A minibinder for the addiction module toxin RelE

The target was the addiction module toxin RelE from Bacillota, or possibly one domain of it.

Target sequence: MRILYKNETAKKQFCSEYKKRWRYPEQVKKKLESAENYIRNAKSLMDIANYIPFHFEHLKGDRKDEWSIRLGNTGYRVTMIPCDNDGNEITEGDILAQCKMIKIVKVTEVSNHYE

Starting binder sequence: HYSRRERRRILRRYQRRFNQLAARIERNIGAPGGGVFRDLQQAQFVVDVFDDLYAETGDRGFKRAYDRSHDRFNALFRARRRAQQ

In silico complex, binder last:
């Protein structure tokens, strides 16, 4: 799949080219490397949604356009917005019903979800 | 709640599975189609199982298996991506 980024912060958090700039725990960095490689080799969002260890989950409230994957047991997650083939955010319809057709995700954040 | 014998049996089973998948991925690294990707998915699942078993048991054997398989696996992903360009 193609990966877009909400902003330069999201790019620096997720993209492996910027490993020196993030001070995440070593296990989080390993999980990020694996997640980046998986998503770039995935055919569509269906491969992300069906990968049980990711726990692909729809966010709620102000972040209702976003979906998350878990980075193992680290307490960290990656959030993303599914995009159409033009790179526009998909804000309507059933994402899971469309997942085979979704070839682009926009990474929004890498965060520690456990506070 | 896993005995040492059980942990060793689980470790050997998943290590064999990972090695089989990695070897098949390497043989087919340039092949078209989704078969290599499915093998990569299954291999990554084994890597993640080692990590989960380490988190559950604290057994350093699973930590070492995770670290070694993680590195080999991500190298295979990168090699597959290069072969498809």
């Amino acid at each position: 799949m193609r990966i877009l980024y909400k902003n330069e912060t999201a790019k620096k958090q997720f993209c492996s080219e910027y490993k020196k700039r993030w001070r995440y725990p070593e296990q989080v960095k390993k999980k990020l490397e694996s997640a980046e490689n998986y998503i770039r080799n995935a055919k569509s969002l269906m491969d992300i949604a069906n990968y049980i260890p990711f726990h692909f989950e729809h966010l709620k409230g102000d972040r209702k356009d976003e979906w998350s994957i878990r980075l193992g047991n680290t307490g960290y997650r990656v959030t993303m917005i599914p995009c159409d083939n033009d790179g526009n955010e998909i804000t309507e319809g059933d994402i899971l019903a469309q997942c085979k057709m979704i070839k682009i995700v926009k990474v929004t954040e890498v965060s520690n979800h456990y506070e | 709640h896993y005995s040492r014998r059980e942990r060793r049996r689980i470790l050997r089973r998943y290590q064999r599975r990972f090695n089989q998948l990695a070897a098949r991925i390497e043989r087919n690294i340039g092949a078209p189609g989704g078969g290599v990707f499915r093998d990569l998915q299954q291999a990554q699942f084994v890597v993640d199982v080692f990590d989960d078993l380490y988190a559950e048991t604290g057994d350093r054997g699973f930590k070492r298996a995770y670290d070694r398989s993680h590195d080999r696996f991500n190298a295979l992903f990168r090699a597959r991506r290069r072969a498809q360009q």

All structures and binding outcomes here were computed predictions, not measurements.

Round 1. Against the target, the form carrying D52L in helix 2 and N74R in helix 3 was predicted to perform far worse than the starting design, which remained the incumbent. Binder D52 had hydrogen-bonded to target N73, a residue that leucine only grazed. Binder N74 had hydrogen-bonded to target S34 and N37 while resting against E33. Arginine kept the E33 contact and added a salt bridge there, but lost both hydrogen bonds. The new ion pair apparently did not repay the polar contacts given up, although the cost could not be divided between the swaps.

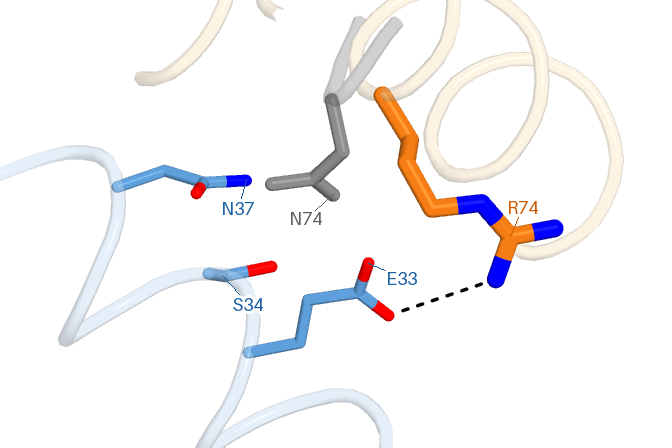
Close-up of N74R, with the old side chain in gray, the new one in orange and target E33, S34 and N37 in blue. Only one of the repeated predictions is pictured each time, with dashes for its possible hydrogen bonds; the discussion ignores those that don't recur across predictions.

Round 2. Under F37S and D48F, both in helix 2, predicted binding was far worse than the incumbent's. Binder F37 had lain against target Y38, N41, A42 and D47. Binder D48 had formed a salt bridge with target K31, hydrogen-bonded to Y51 and touched P53. The variant could not be placed reliably on the target. Serine is probably too small to cover the patch under F37, and phenylalanine can make neither polar interaction of D48, so either swap could have been responsible.

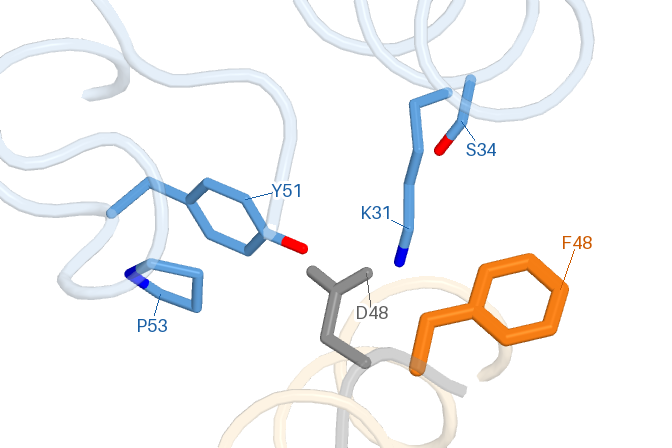
Close-up of D48F with target K31, S34, Y51 and P53.

Round 3. With F45G in helix 2 and F77Y in helix 3, computed affinity for the target fell sharply. Binder F45 had met target P53 and shared a backbone hydrogen bond with Y51, while binder F77 had covered target N37, Y38 and N41. No dependable complex emerged for the variant. Glycine removes the ring and tends to loosen a helix, whereas tyrosine adds only a hydroxyl. Chemistry therefore made F45G the likelier cause, but this round did not isolate it.

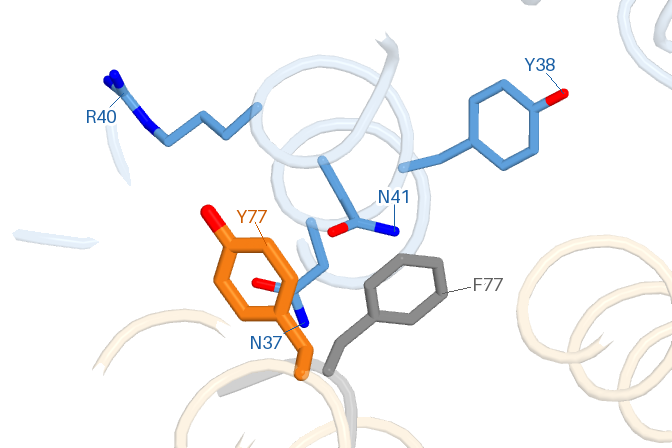
Close-up of F77Y with target N37, Y38, R40 and N41.

Round 4. The helix 3 swaps Y66W and R78A seemed to hurt modelled binding badly. Binder Y66 had both leaned on and hydrogen-bonded to target Q27, and binder R78 had formed a salt bridge with target E33. Tryptophan replaces the phenol with a bulkier ring that lacks the hydroxyl, and alanine cannot pair with a carboxylate. Either loss may have mattered, but the variant's position was too uncertain to show new contacts.

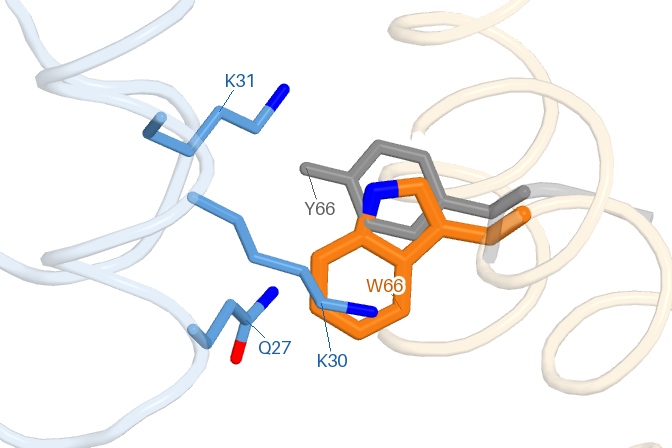
Close-up of Y66W with target Q27, K30 and K31.

Round 5. The D51A form was predicted to perform far worse against the target than the incumbent. From helix 2, binder D51 had hydrogen-bonded to target Q27 and lain against K31 in a salt bridge. With alanine there, no convincing binding mode was found. Because this swap stood alone, and alanine is generally comfortable in a helix, the result suggested that the carboxylate and its partners were an important anchor.

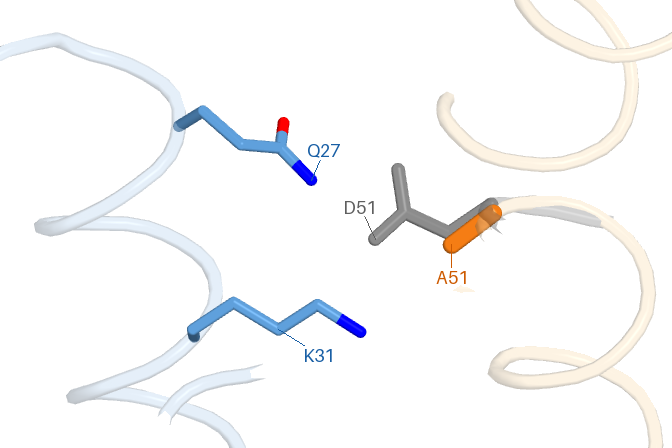
Close-up of D51A, overlaid on the earlier design's pose, with target Q27 and K31.

Round 6. Under F45L and D51E, both in helix 2, computed binding was much worse. Both swaps were conservative: leucine kept a hydrophobic group where the binder had met target P53, and glutamate kept the negative charge that had faced target K31 and Q27. Even so, the variant had no well-defined placement. The extra methylene of glutamate may have misplaced the carboxylate, or leucine may have been a poor substitute for a flat ring against proline.

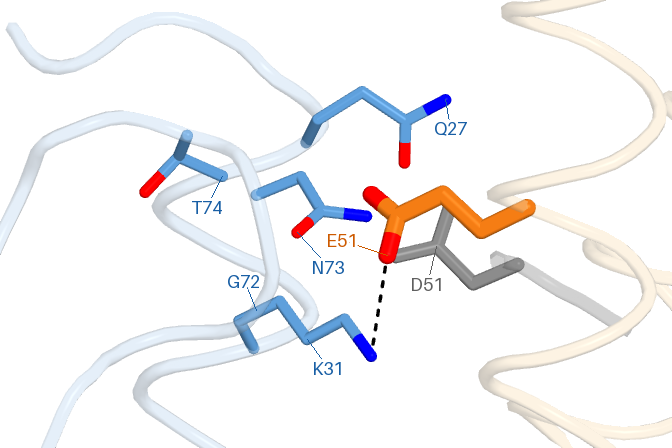
Close-up of D51E with target Q27, K31, G72, N73 and T74.

Round 7. With Q44D in helix 2 and F77Y in helix 3, predicted affinity dropped steeply. Binder Q44 had nestled against target Y38 and Y51, with a backbone hydrogen bond to the latter, and binder F77 had also touched Y38. The new contacts could not be established. A short, charged aspartate would plausibly fit those aromatic rings less well than a neutral glutamine, although a contribution from F77Y could not be excluded.

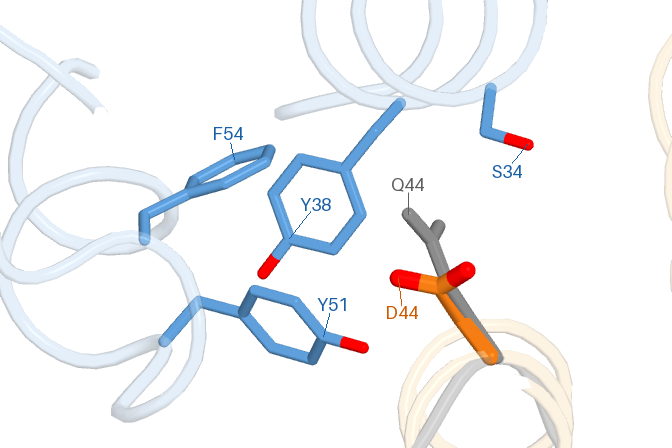
Close-up of Q44D, overlaid on the earlier design's pose, with target S34, Y38, Y51 and F54.

Round 8. The single swap N74Q, in helix 3, seemed to help predicted binding, and the variant became the incumbent. Like asparagine, glutamine rested against target E33 and hydrogen-bonded to S34 and N37. Elsewhere, binder F37 gained contact with target K43. The unchanged partners at position 74 did not explain the improvement, though the longer side chain may have brought the same amide to them with less strain.

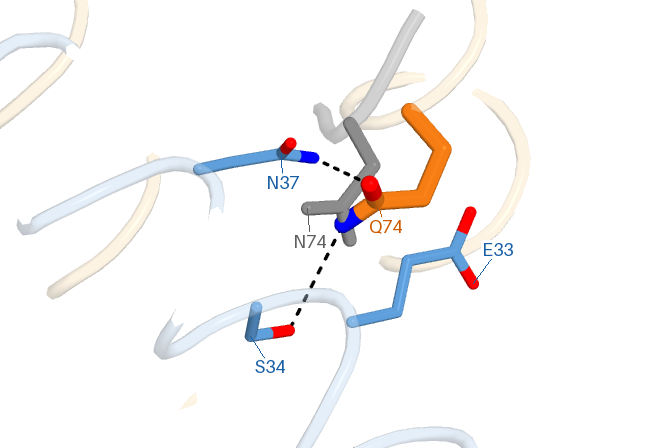
Close-up of N74Q with target E33, S34 and N37.

Round 9. Against the target, the D48Y form was computed to perform far worse than the new incumbent. The swap removed the helix 2 carboxylate that had linked target K31 and Y51 beside P53, and no trustworthy arrangement of the complex remained. An aromatic residue at position 48 had accompanied the loss in round 2, and here one was sufficient alone. Lost charge, excess bulk or both could account for it.

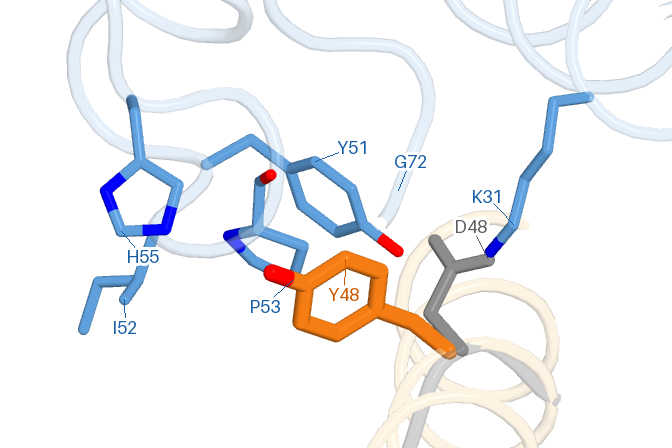
Close-up of D48Y, overlaid on the earlier design's pose, with target K31, Y51, I52, P53, H55 and G72.

Round 10. Under F45W, in helix 2, modelled binding was essentially unaffected, and the incumbent was retained. Tryptophan preserved the contact with target P53 and the backbone hydrogen bond with Y51, but no longer pressed against Y51. Binder K63 gained a hydrogen bond to target Q27, while binder F37 and A55 lost touch with target K43 and N73, respectively. The position evidently had room for a larger ring but drew no net benefit from it.

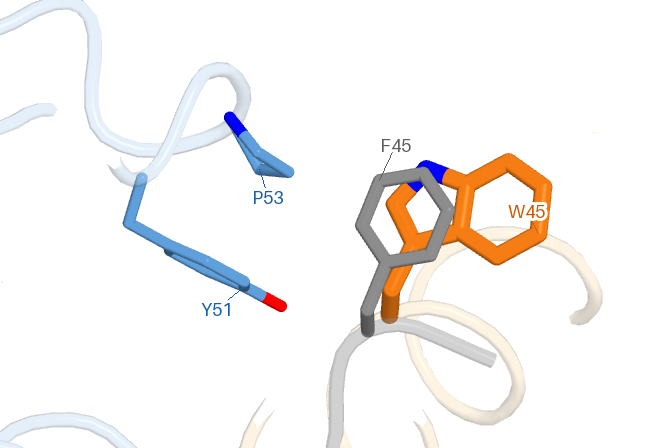
Close-up of F45W with target Y51 and P53.

Round 11. With F45N in helix 2 and Q74M in helix 3, expected affinity went down greatly. Asparagine put a small polar group in place of the ring that had met target Y51 and P53. Methionine kept roughly the length of glutamine but lacked the amide that had bonded to target S34 and N37. Both swaps plausibly mismatched their surroundings, and without a reliable structure or separate variants neither could be singled out.

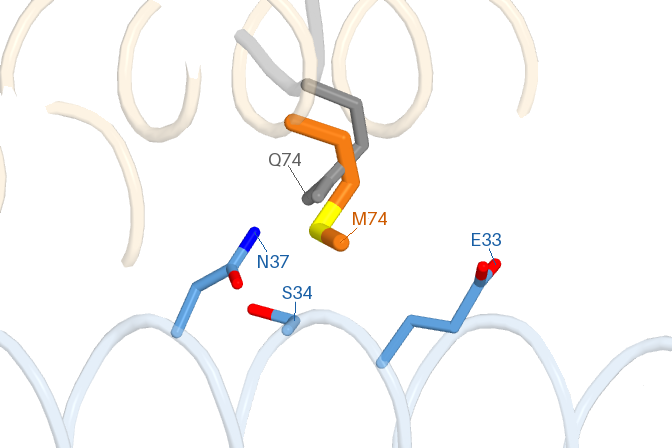
Close-up of Q74M with target E33, S34 and N37.

Round 12. The swap H70E, in helix 3, appeared to damage predicted binding severely. Binder H70 had lain against target K30 in the incumbent, and in the starting design it had also hydrogen-bonded to S34. Glutamate might have been expected to pair with that lysine, yet the variant found no clear seat on the target. Repulsion from nearby target E33 and loss of the ring's packing surface were both possible reasons.

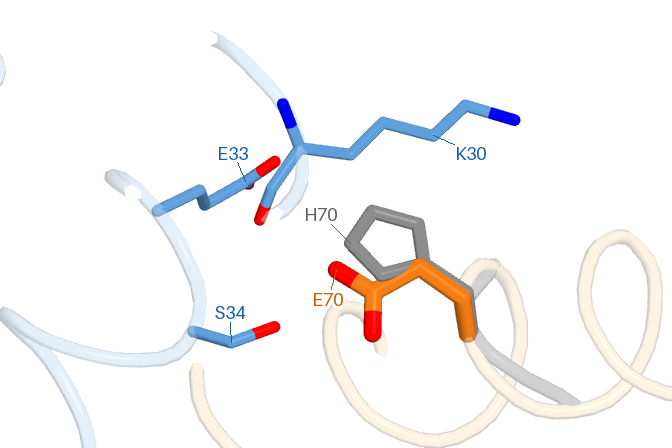
Close-up of H70E, overlaid on the earlier design's pose, with target K30, E33 and S34.

Round 13. The R81L form was predicted to perform better against the target than the incumbent, and the swap was carried forward with N74Q. Near the end of helix 3, binder R81 had only brushed target R40, a residue of the same charge, whereas leucine settled against it. Removing the repulsion probably let a nonpolar side chain use the arginine's hydrocarbon stem. Packing also shifted elsewhere. Binder F37, Q41 and Q74 gained it with target Y38, Y51 and S34, respectively, while binder F37, Q44 and A55 lost it with target K43, Y38 and N73.

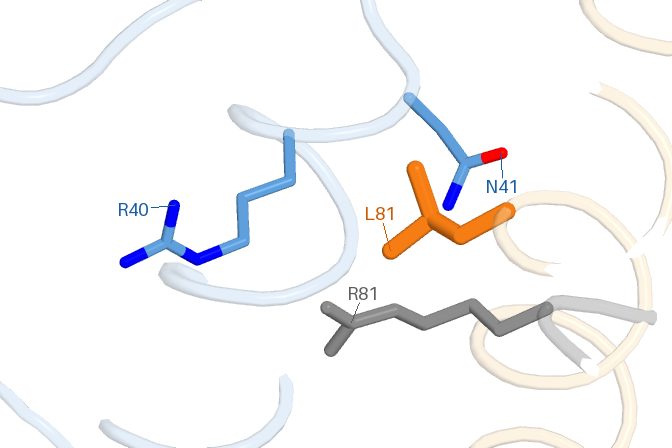
Close-up of R81L with target R40 and N41.

Round 14. Under F73L and F77Y, both in helix 3, computed binding was better, and both swaps joined the incumbent. Neither residue at binder position 73 made lasting contact with the target. Like phenylalanine before it, binder Y77 covered target N37, Y38 and N41 and shared a backbone hydrogen bond with N41. The contacts thus left the gain unexplained, and neither swap could claim it alone. The acceptance of tyrosine did suggest that F45G and Q44D had caused the losses in rounds 3 and 7, although the surrounding sequence had since changed.

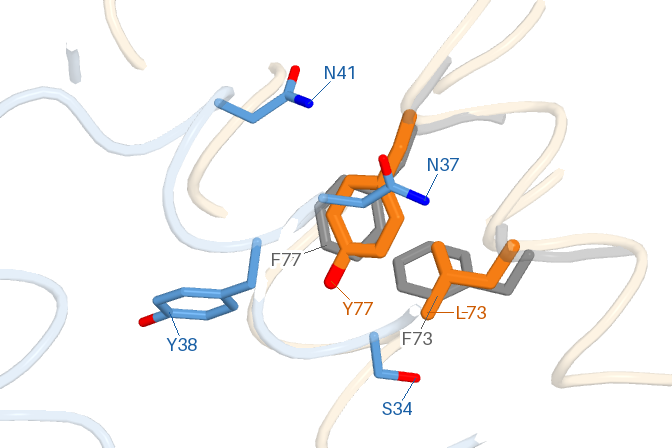
Close-up of F77Y and F73L with target S34, N37, Y38 and N41.

Round 15. With Y77S, predicted affinity held about steady, and the incumbent kept its tyrosine. Serine gave up packing against target Y38 and N41, but retained the contact with N37 and the backbone hydrogen bond with N41. The ring at this helix 3 position apparently contributed less than its broad footprint implied.

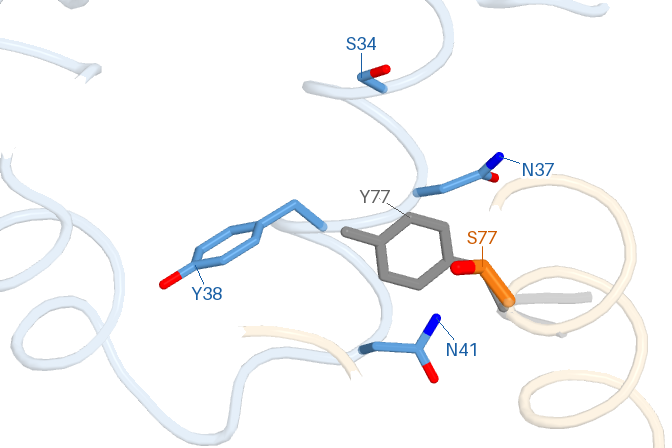
Close-up of Y77S with target S34, N37, Y38 and N41.

Round 16. At the same position, Y77K seemed to hurt modelled binding greatly, and the incumbent stood. The binder adopted a different pose, in which lysine had no persistent partner to replace target N37, Y38 and N41. Since serine had been tolerated, loss of the ring was an unlikely explanation by itself. A long, positively charged side chain was more probably unwelcome on this patch, which lay close to target R40.

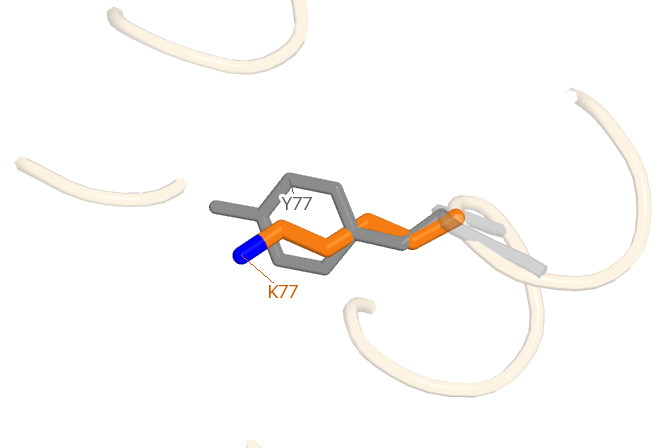
Close-up of Y77K, with the earlier binder overlaid on the variant's pose.

The best design overall came from round 14. It carried F73L, N74Q, F77Y and R81L, had a confidently modelled interface, and was predicted to bind far better than the starting design.

Final binder sequence: HYSRRERRRILRRYQRRFNQLAARIERNIGAPGGGVFRDLQQAQFVVDVFDDLYAETGDRGFKRAYDRSHDRLQALYRARLRAQQ

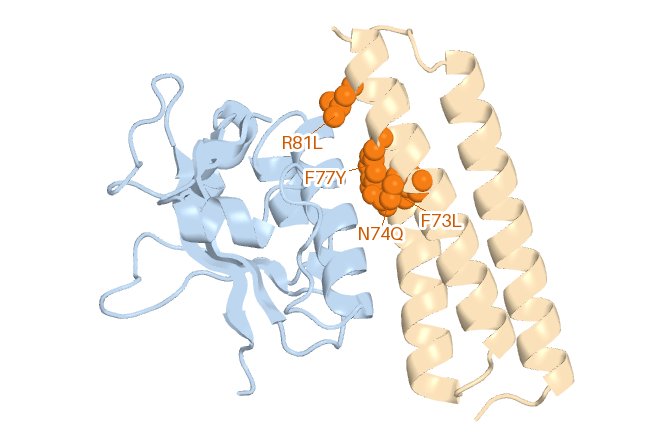
The whole final complex, with the target in pale blue, the binder in pale orange and the side chains that differ from the start as orange spheres.

On binder helix 2, the predictions favored aspartates at 48 and 51, which shared target K31 and hydrogen-bonded to Y51 and Q27, respectively. They also favored an aromatic ring at 45 against target P53, where phenylalanine and tryptophan served about equally. Binder F37, Q41 and Q44 covered the surface around target Y38 and Y51, and binder D52 reached target N73. Evidence against smaller residues at 45, and for keeping 37, 44 and 52, came only from paired swaps, and Q41 was never varied.

On helix 3, the predictions favored histidine at 70 beside target K30 and E33, glutamine at 74 for target S34 and N37, and nonpolar leucine over arginine at 81 against target R40. Position 77 accepted neutral residues both large and small, and leucine at 73 was favored together with tyrosine there. Binder Y66, D67 and R78 engaged target Q27, K30 and E33, respectively, though none was tested alone. The clearest changes to avoid, as modelled, were an aromatic residue at 48, removal of the carboxylate at 51, glutamate at 70 and lysine at 77.